Interviewer: What surface does this nanobody cover on its target, a cytidine deaminase from Roseimaritima?

Designer: Mainly one face of a helix near the N-terminus, plus a neighbouring strand and loop. All structures and outcomes here come from computation, not an assay.

Interviewer: Here are the sequences, each numbered sequentially rather than by an antibody scheme.

Target: MPAPQPSPPQLAELIDAALDARRRAYAPYSRFAVGAAIRTVGGQIFQGCNVENASSGVGICAERTAGVAAVAAGEQEWQAIAIALRGGGTPCGVCRQFLSEFAAELTVISVDAAAPEHPYRVFQLAELYPHGFTRRDLAPSATSATSPPGDPPRNRS

Starting nanobody, our first working design: QVQLQESGGGLVQAGSSLRLACAATGSISSVSTMGWYRQAPGKQRGMVAIIARFGITSYADSVKGRFTISRDNAKNTVYLQMNSLKPEDTATYYCHAIVRTRLFGVLRSSDYWGQGTQVTVSS

Structure prediction before any mutation:
Amino acid sequence: MPAPQPSPPQLAELIDAALDARRRAYAPYSRFAVGAAIRTVGGQIFQGCNVENASSGVGICAERTAGVAAVAAGEQEWQAIAIALRGGGTPCGVCRQFLSEFAAELTVISVDAAAPEHPYRVFQLAELYPHGFTRRDLAPSATSATSPPGDPPRNRS
Amino acid sequence: QVQLQESGGGLVQAGSSLRLACAATGSISSVSTMGWYRQAPGKQRGMVAIIARFGITSYADSVKGRFTISRDNAKNTVYLQMNSLKPEDTATYYCHAIVRTRLFGVLRSSDYWGQGTQVTVSS
């Protein structure tokens, strides 16, 4: 069953939270600010923004920042995430994998932070990240693939 | 705390216009989303229009193209311009606000409601 989408007031609130969080992004190297907000199934909202580092592998995206805040508060069941950035966009692959750990069905709202009236598009995470790596890929559940038997030897001496 | 004061209701003929206003006072620095809901006798209260601090709007299908919501953030006031009014728009209109605050590192949301203003549209 798909997760329920936020109501129009809940959607507006979540988008607003993502836009607000974007204002606090630490992006001195790229100048590309991103904000995110996660609504939990219980109705709480957790904000995040990207935090860059001089060593680019150390940075953290807005989606993961919001997600770790939610987990740190004991909230691991998520209904929706809004992501606000110039021009709009969807999560990167690392962030799609991160989000999929906590919600099989997650509404993803992509908000254009720079355009007037902040147009947005709505996706389901599964549309953006089909067949992602999941907990099931770690479970011992599949038998090893067996090769077909080889041809018998023709000759024995 | 946030207090909401509506104004602008009244009795008008079908096809006329009205403009509702709702001013928020009190601890208003955290007001995020404001809007209008309405309730006719015997019906559930339903969303009419909402507007977020950064300008995102949403409208009920029944009012799209006829009603316009706007917001003056400096005055913490939301307006509902209601054009081409129909008898089915007759209802008590309630101002609604969502206030977001950070409390002990947690983002909290609280709802506030006005007392309501009557809009009556005669045929």

Would F54V+I56Y, both in CDR2, be worth keeping?

Designer: No, predicted binding declines sharply. The binder's Phe54 lies against the target's Asp16, Leu19, Asp20 and Arg23, and its Ile56 against Ile15 and His118. The variant has no reliable placement, so either the lost ring or the added bulk could be responsible.

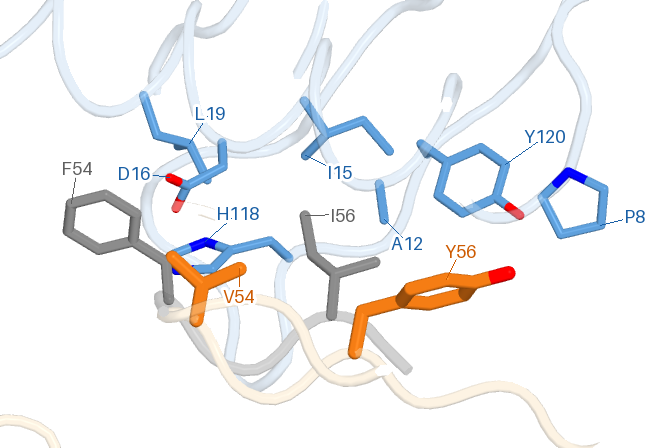
F54V+I56Y near the target's Ile15, Leu19 and His118, with old side chains gray, new ones orange and target residues blue. Dashes in these pictures mark polar contacts in a single prediction; the discussion ignores those that don't recur across predictions.

Interviewer: Is R100L, in CDR3, worse than the working design?

Designer: No, they're predicted to be comparable. Leucine touches the target's Glu13 as arginine does, suggesting the charge is dispensable here. The binder's Val106 also gains contact with the target's Phe46, but we keep the working design.

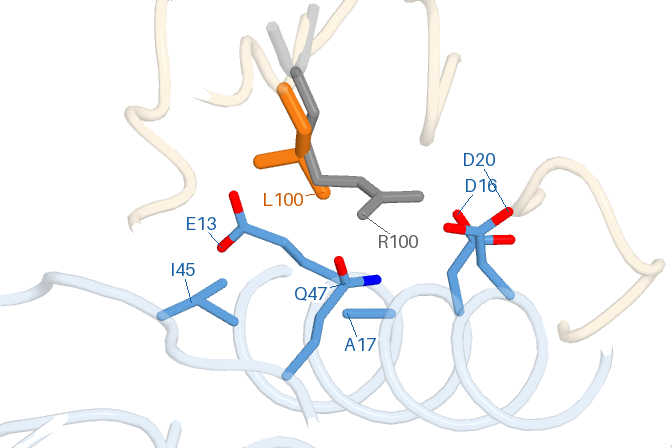
R100L near the target's Glu13 and Asp16.

Interviewer: What would you anticipate from F54V+V106L?

Designer: A large predicted decline. Val106, in CDR3, only grazes the target's Gln44, while valine at 54 again removes a broad ring from the helix. No dependable pose emerges, though the recurrence of F54V makes it the suspect.

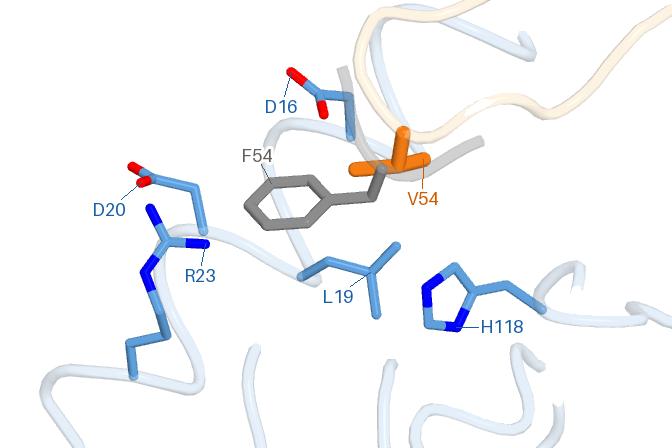
F54V near the target's Leu19 and Arg23.

Interviewer: True or false: F54N+R102K would cost some binding.

Designer: True, much is lost in the prediction. Small, polar asparagine probably cannot replace the ring. Shortening CDR3's Arg102, which hydrogen-bonds to the target's Gln47 but sits near its like-charged Arg24, may matter too. Without a trustworthy pose, I can't separate them.

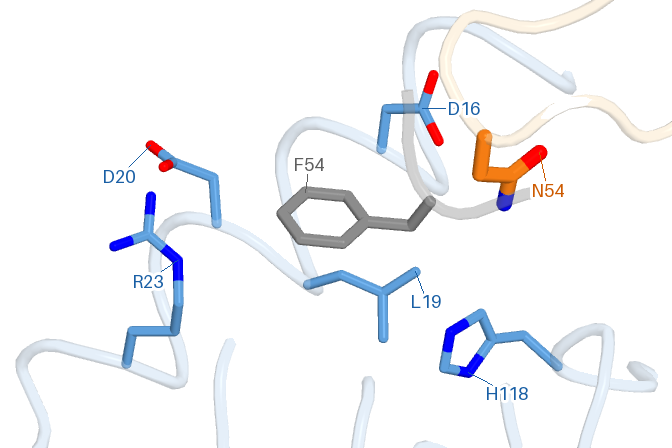
F54N near the target's Leu19 and Asp20.

Interviewer: How do you rate I50L+S109Y?

Designer: It probably underperforms the working design by far. Ile50, in CDR2, rests on the target's Pro9, and Ser109, in CDR3, brushes its Glu13. Altered branching or a bulky tyrosine could spoil the fit, but the modelled complex is too uncertain to say.

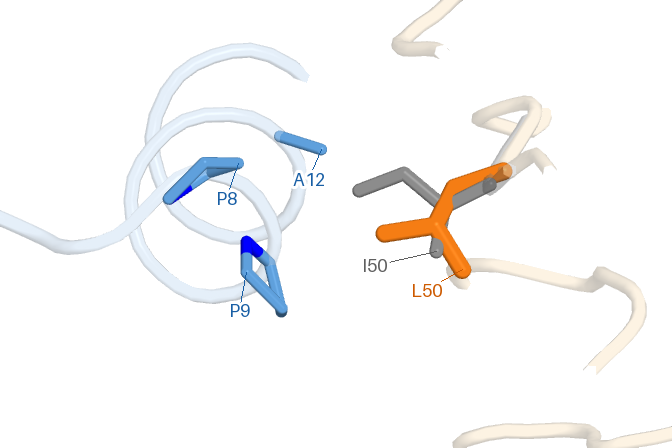
I50L near the target's Pro8, Pro9 and Ala12.

Interviewer: Would A52L+S58N be worth adopting?

Designer: No, computed binding falls steeply. In CDR2, Ala52 already sits against the target's Asp16, and Ser58 skims its Pro8. Leucine may crowd the helix, although no convincing pose confirms that.

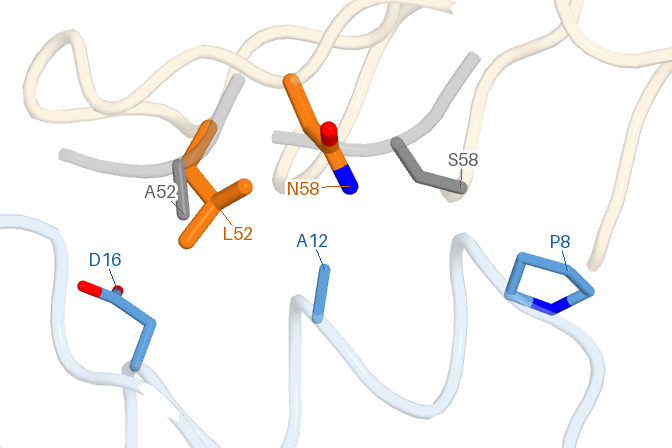
A52L+S58N near the target's Pro8, Ala12 and Asp16.

Interviewer: Is F54Y+R102W worse than the working design?

Designer: Yes, far worse in the prediction. Tyrosine preserves the ring facing the helix, while tryptophan replaces the binder's hydrogen-bond partner for the target's Gln47 with something much bulkier. The variant finds no credible position, leaving the cause open.

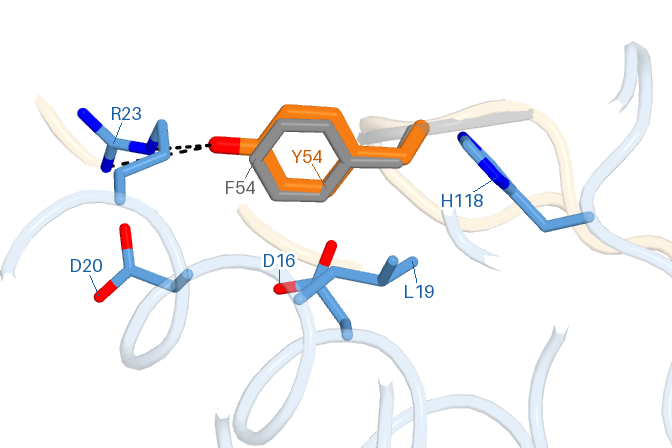
F54Y near the target's Asp20 and Arg23.

Interviewer: What do you expect from L103Y?

Designer: Essentially no predicted change. Neither residue at this CDR3 position touches the target consistently, which may explain the tolerance. The binder's Val106 picks up the target's Phe46, but the mutation isn't retained.

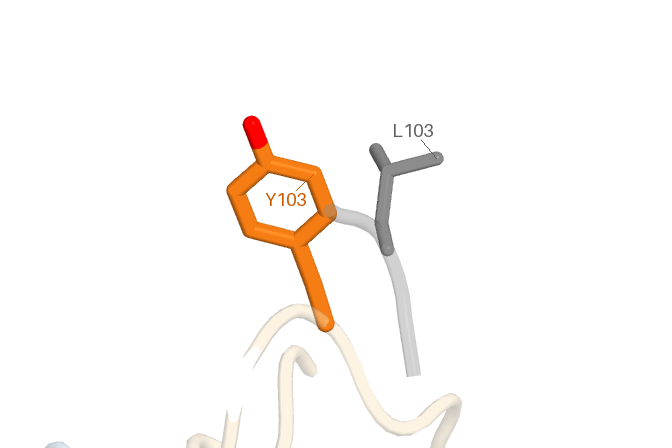
L103Y, with no target residue close enough to draw.

Interviewer: True or false: I50M+F54Y would cost binding.

Designer: True, predicted binding is lost. The binder's Met50 reaches Ala12 as well as Pro9, and its framework Met47 also meets Pro9. Tyr54 gains hydrogen bonds to the target's Asp16, Asp20 and Arg23 but loses the backbone bond to His118. Those mostly added contacts don't explain the decline.

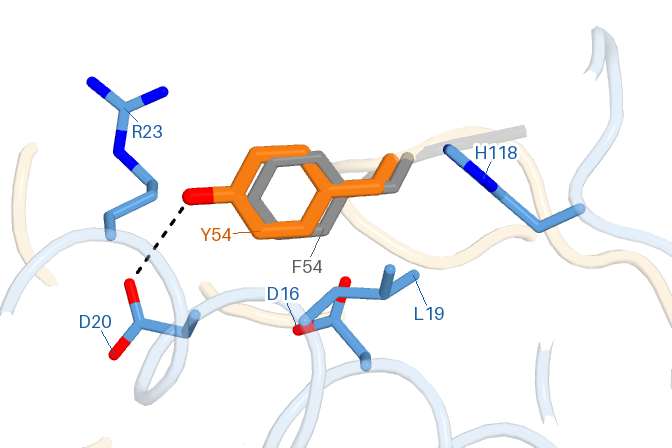
F54Y near the target's Asp16, Asp20, Arg23 and His118.

Interviewer: How does F54D compare?

Designer: It probably underperforms badly, and here position 54 is changed alone. The model can no longer place the binder reliably. Aspartate removes the ring and would put negative charge near the target's Asp16 and Asp20, both plausible penalties.

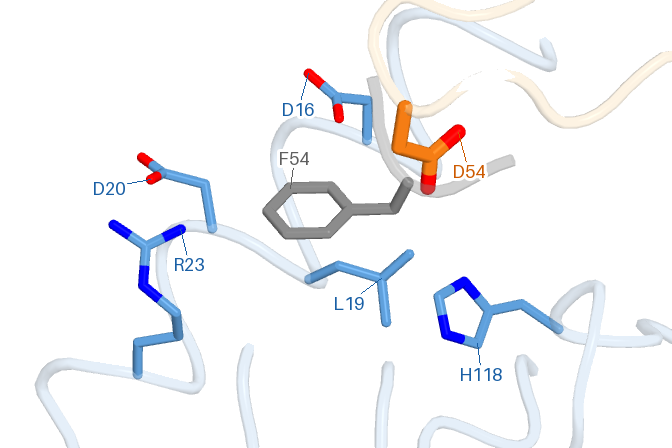
F54D near the target's Asp16, Leu19 and Asp20.

Interviewer: Would A52G+T57K be worth keeping?

Designer: Yes, predicted binding improves, so it becomes the working design. In CDR2, Thr57 has no lasting contact, whereas Lys57 forms a salt bridge with the target's Glu117. Gly52 eases off Asp16, the binder's Ile50 gains Ala12, and its Ile56 trades His118 for Tyr120. Charge pairing and extra room could both contribute.

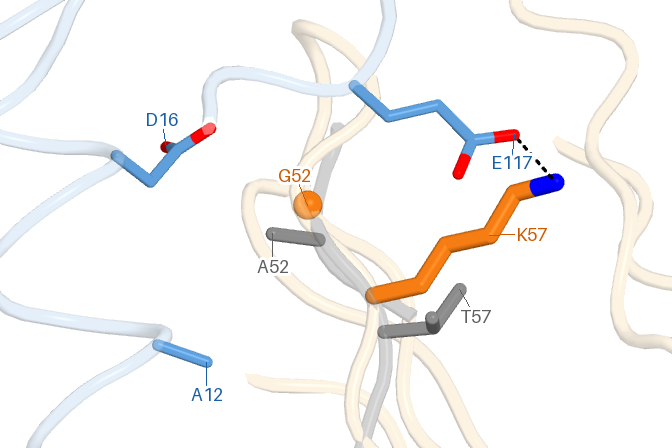
A52G+T57K near the target's Ala12, Asp16 and Glu117.

Interviewer: Is S32K+F54I worse than that working design?

Designer: Yes, the prediction is much worse. Ser32, in CDR1, lightly touches the target's Asp16, so lysine might pair with it, but no secure pose results. Isoleucine's hydrophobicity may be no substitute for a flat ring, though the lysine could share the blame.

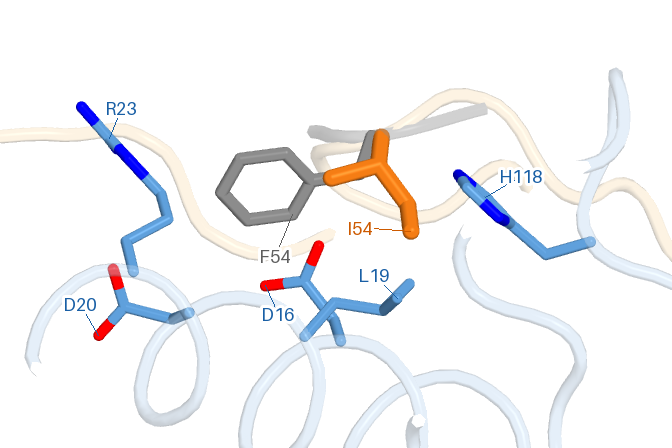
F54I, overlaid on the earlier design's pose, near the target's Leu19 and Arg23.

Interviewer: What would you anticipate from V106G?

Designer: A predicted improvement, which we carry forward. The binder's Val106 now leans on the target's Phe46, whereas glycine just skims Gln44, Ile45 and Phe46. The Ile50 contact with Ala12 and Arg102 bond to Gln47 disappear, so contacts don't explain the gain. Perhaps glycine lets CDR3 settle along the strand.

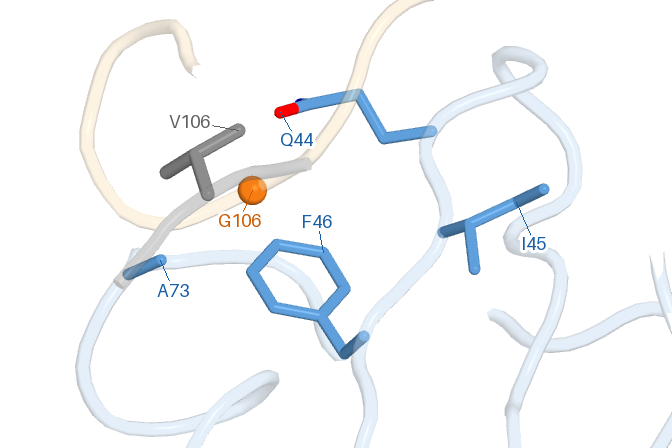
V106G near the target's Gln44, Ile45 and Phe46.

Interviewer: True or false: G55L+R108K would cost binding.

Designer: True, modelled binding drops. Gly55, in CDR2, brushes the target's loop from Pro116 to His118, and Arg108, in CDR3, rests on its Gln44. Neither replacement holds a contact, and the binder's Arg53 ends up near the target's like-charged Arg23. Losing glycine's flexibility or arginine's reach could be the cause.

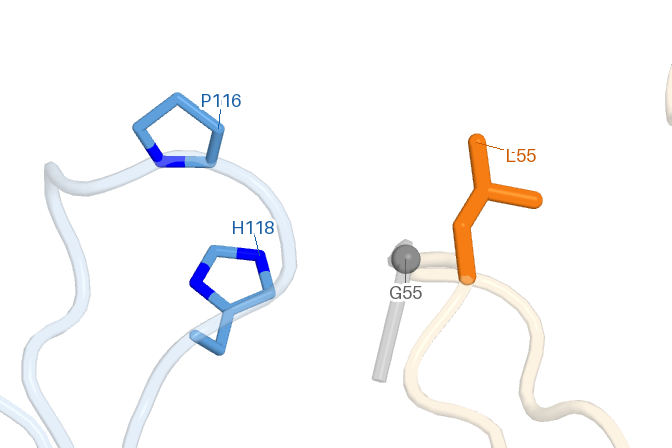
G55L near the target's Pro116 and His118.

Interviewer: How do you rate T33V+R100L?

Designer: It probably outperforms the working design, and so replaces it. In CDR1, Thr33 touches the target's Glu13 and Asp16, while the less polar Val33 touches Ala12 and Glu13. Leu100 stays against Glu13, giving up Ala17 and the salt bridges arginine now makes with Glu13 and Asp16. The binder's Met47 gains Pro8 and Pro9. R100L alone looks neutral in the starting design, hinting at valine or the combination.

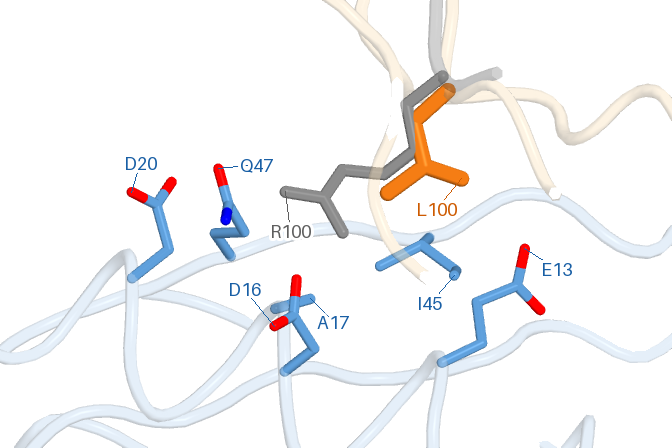
R100L near the target's Glu13, Asp16 and Ala17.

Interviewer: Would F54Y+F104Y be worth adopting?

Designer: Not especially; predicted binding barely changes, so we leave it. Tyr54 preserves the helix contacts and His118 backbone bond, adding a hydrogen bond to Asp20. Either ring at CDR3 position 104 only grazes the target's Gln44 and Ala73. The earlier F54Y losses may therefore reflect the accompanying mutations or the different background.

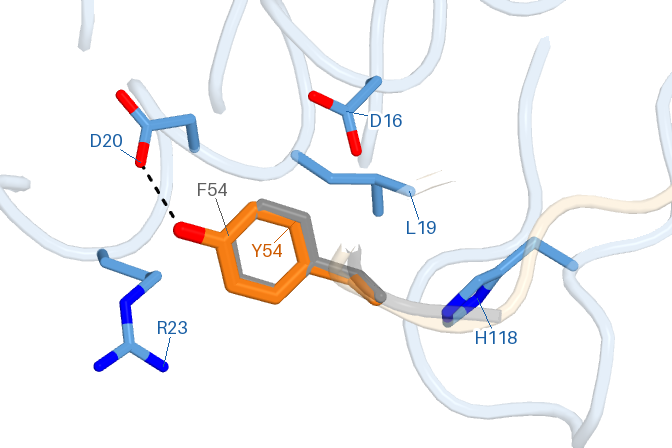
F54Y near the target's Asp20 and His118.

Interviewer: Which design is best overall?

Designer: T33V+A52G+T57K+R100L+V106G, with a confidently modelled interface and far better predicted binding than the start.

Its sequence is: QVQLQESGGGLVQAGSSLRLACAATGSISSVSVMGWYRQAPGKQRGMVAIIGRFGIKSYADSVKGRFTISRDNAKNTVYLQMNSLKPEDTATYYCHAIVLTRLFGGLRSSDYWGQGTQVTVSS

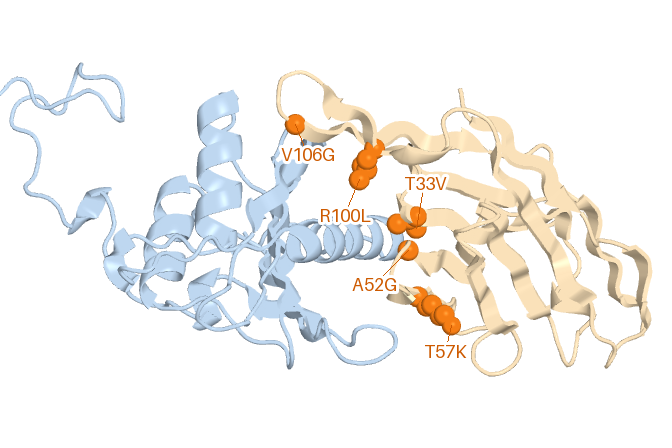
The final complex, with the target pale blue, the binder pale orange and side chains that differ from the start as orange spheres.

Interviewer: What does this target want from a binder?

Designer: The predictions favor an aromatic ring at binder position 54, spanning the target's Asp16, Leu19, Asp20 and Arg23. Beside it, the binder's Arg53 and Lys57 pair with the acidic Asp16 and Glu117. Nonpolar side chains at binder positions 33, 47, 50, 56, 98 and 100 cover the helix from Pro8 to Ile15. Along the target's strand, the binder's Leu107 makes a backbone hydrogen bond with Ile45, and its Arg108 meets Gln44.

They also favor glycine at binder position 106 and, on evidence from paired mutations only, little bulk at 52 and 55. Above all, they argue against non-aromatic replacements at 54, especially aspartate, and against assuming that more contacts mean a better design.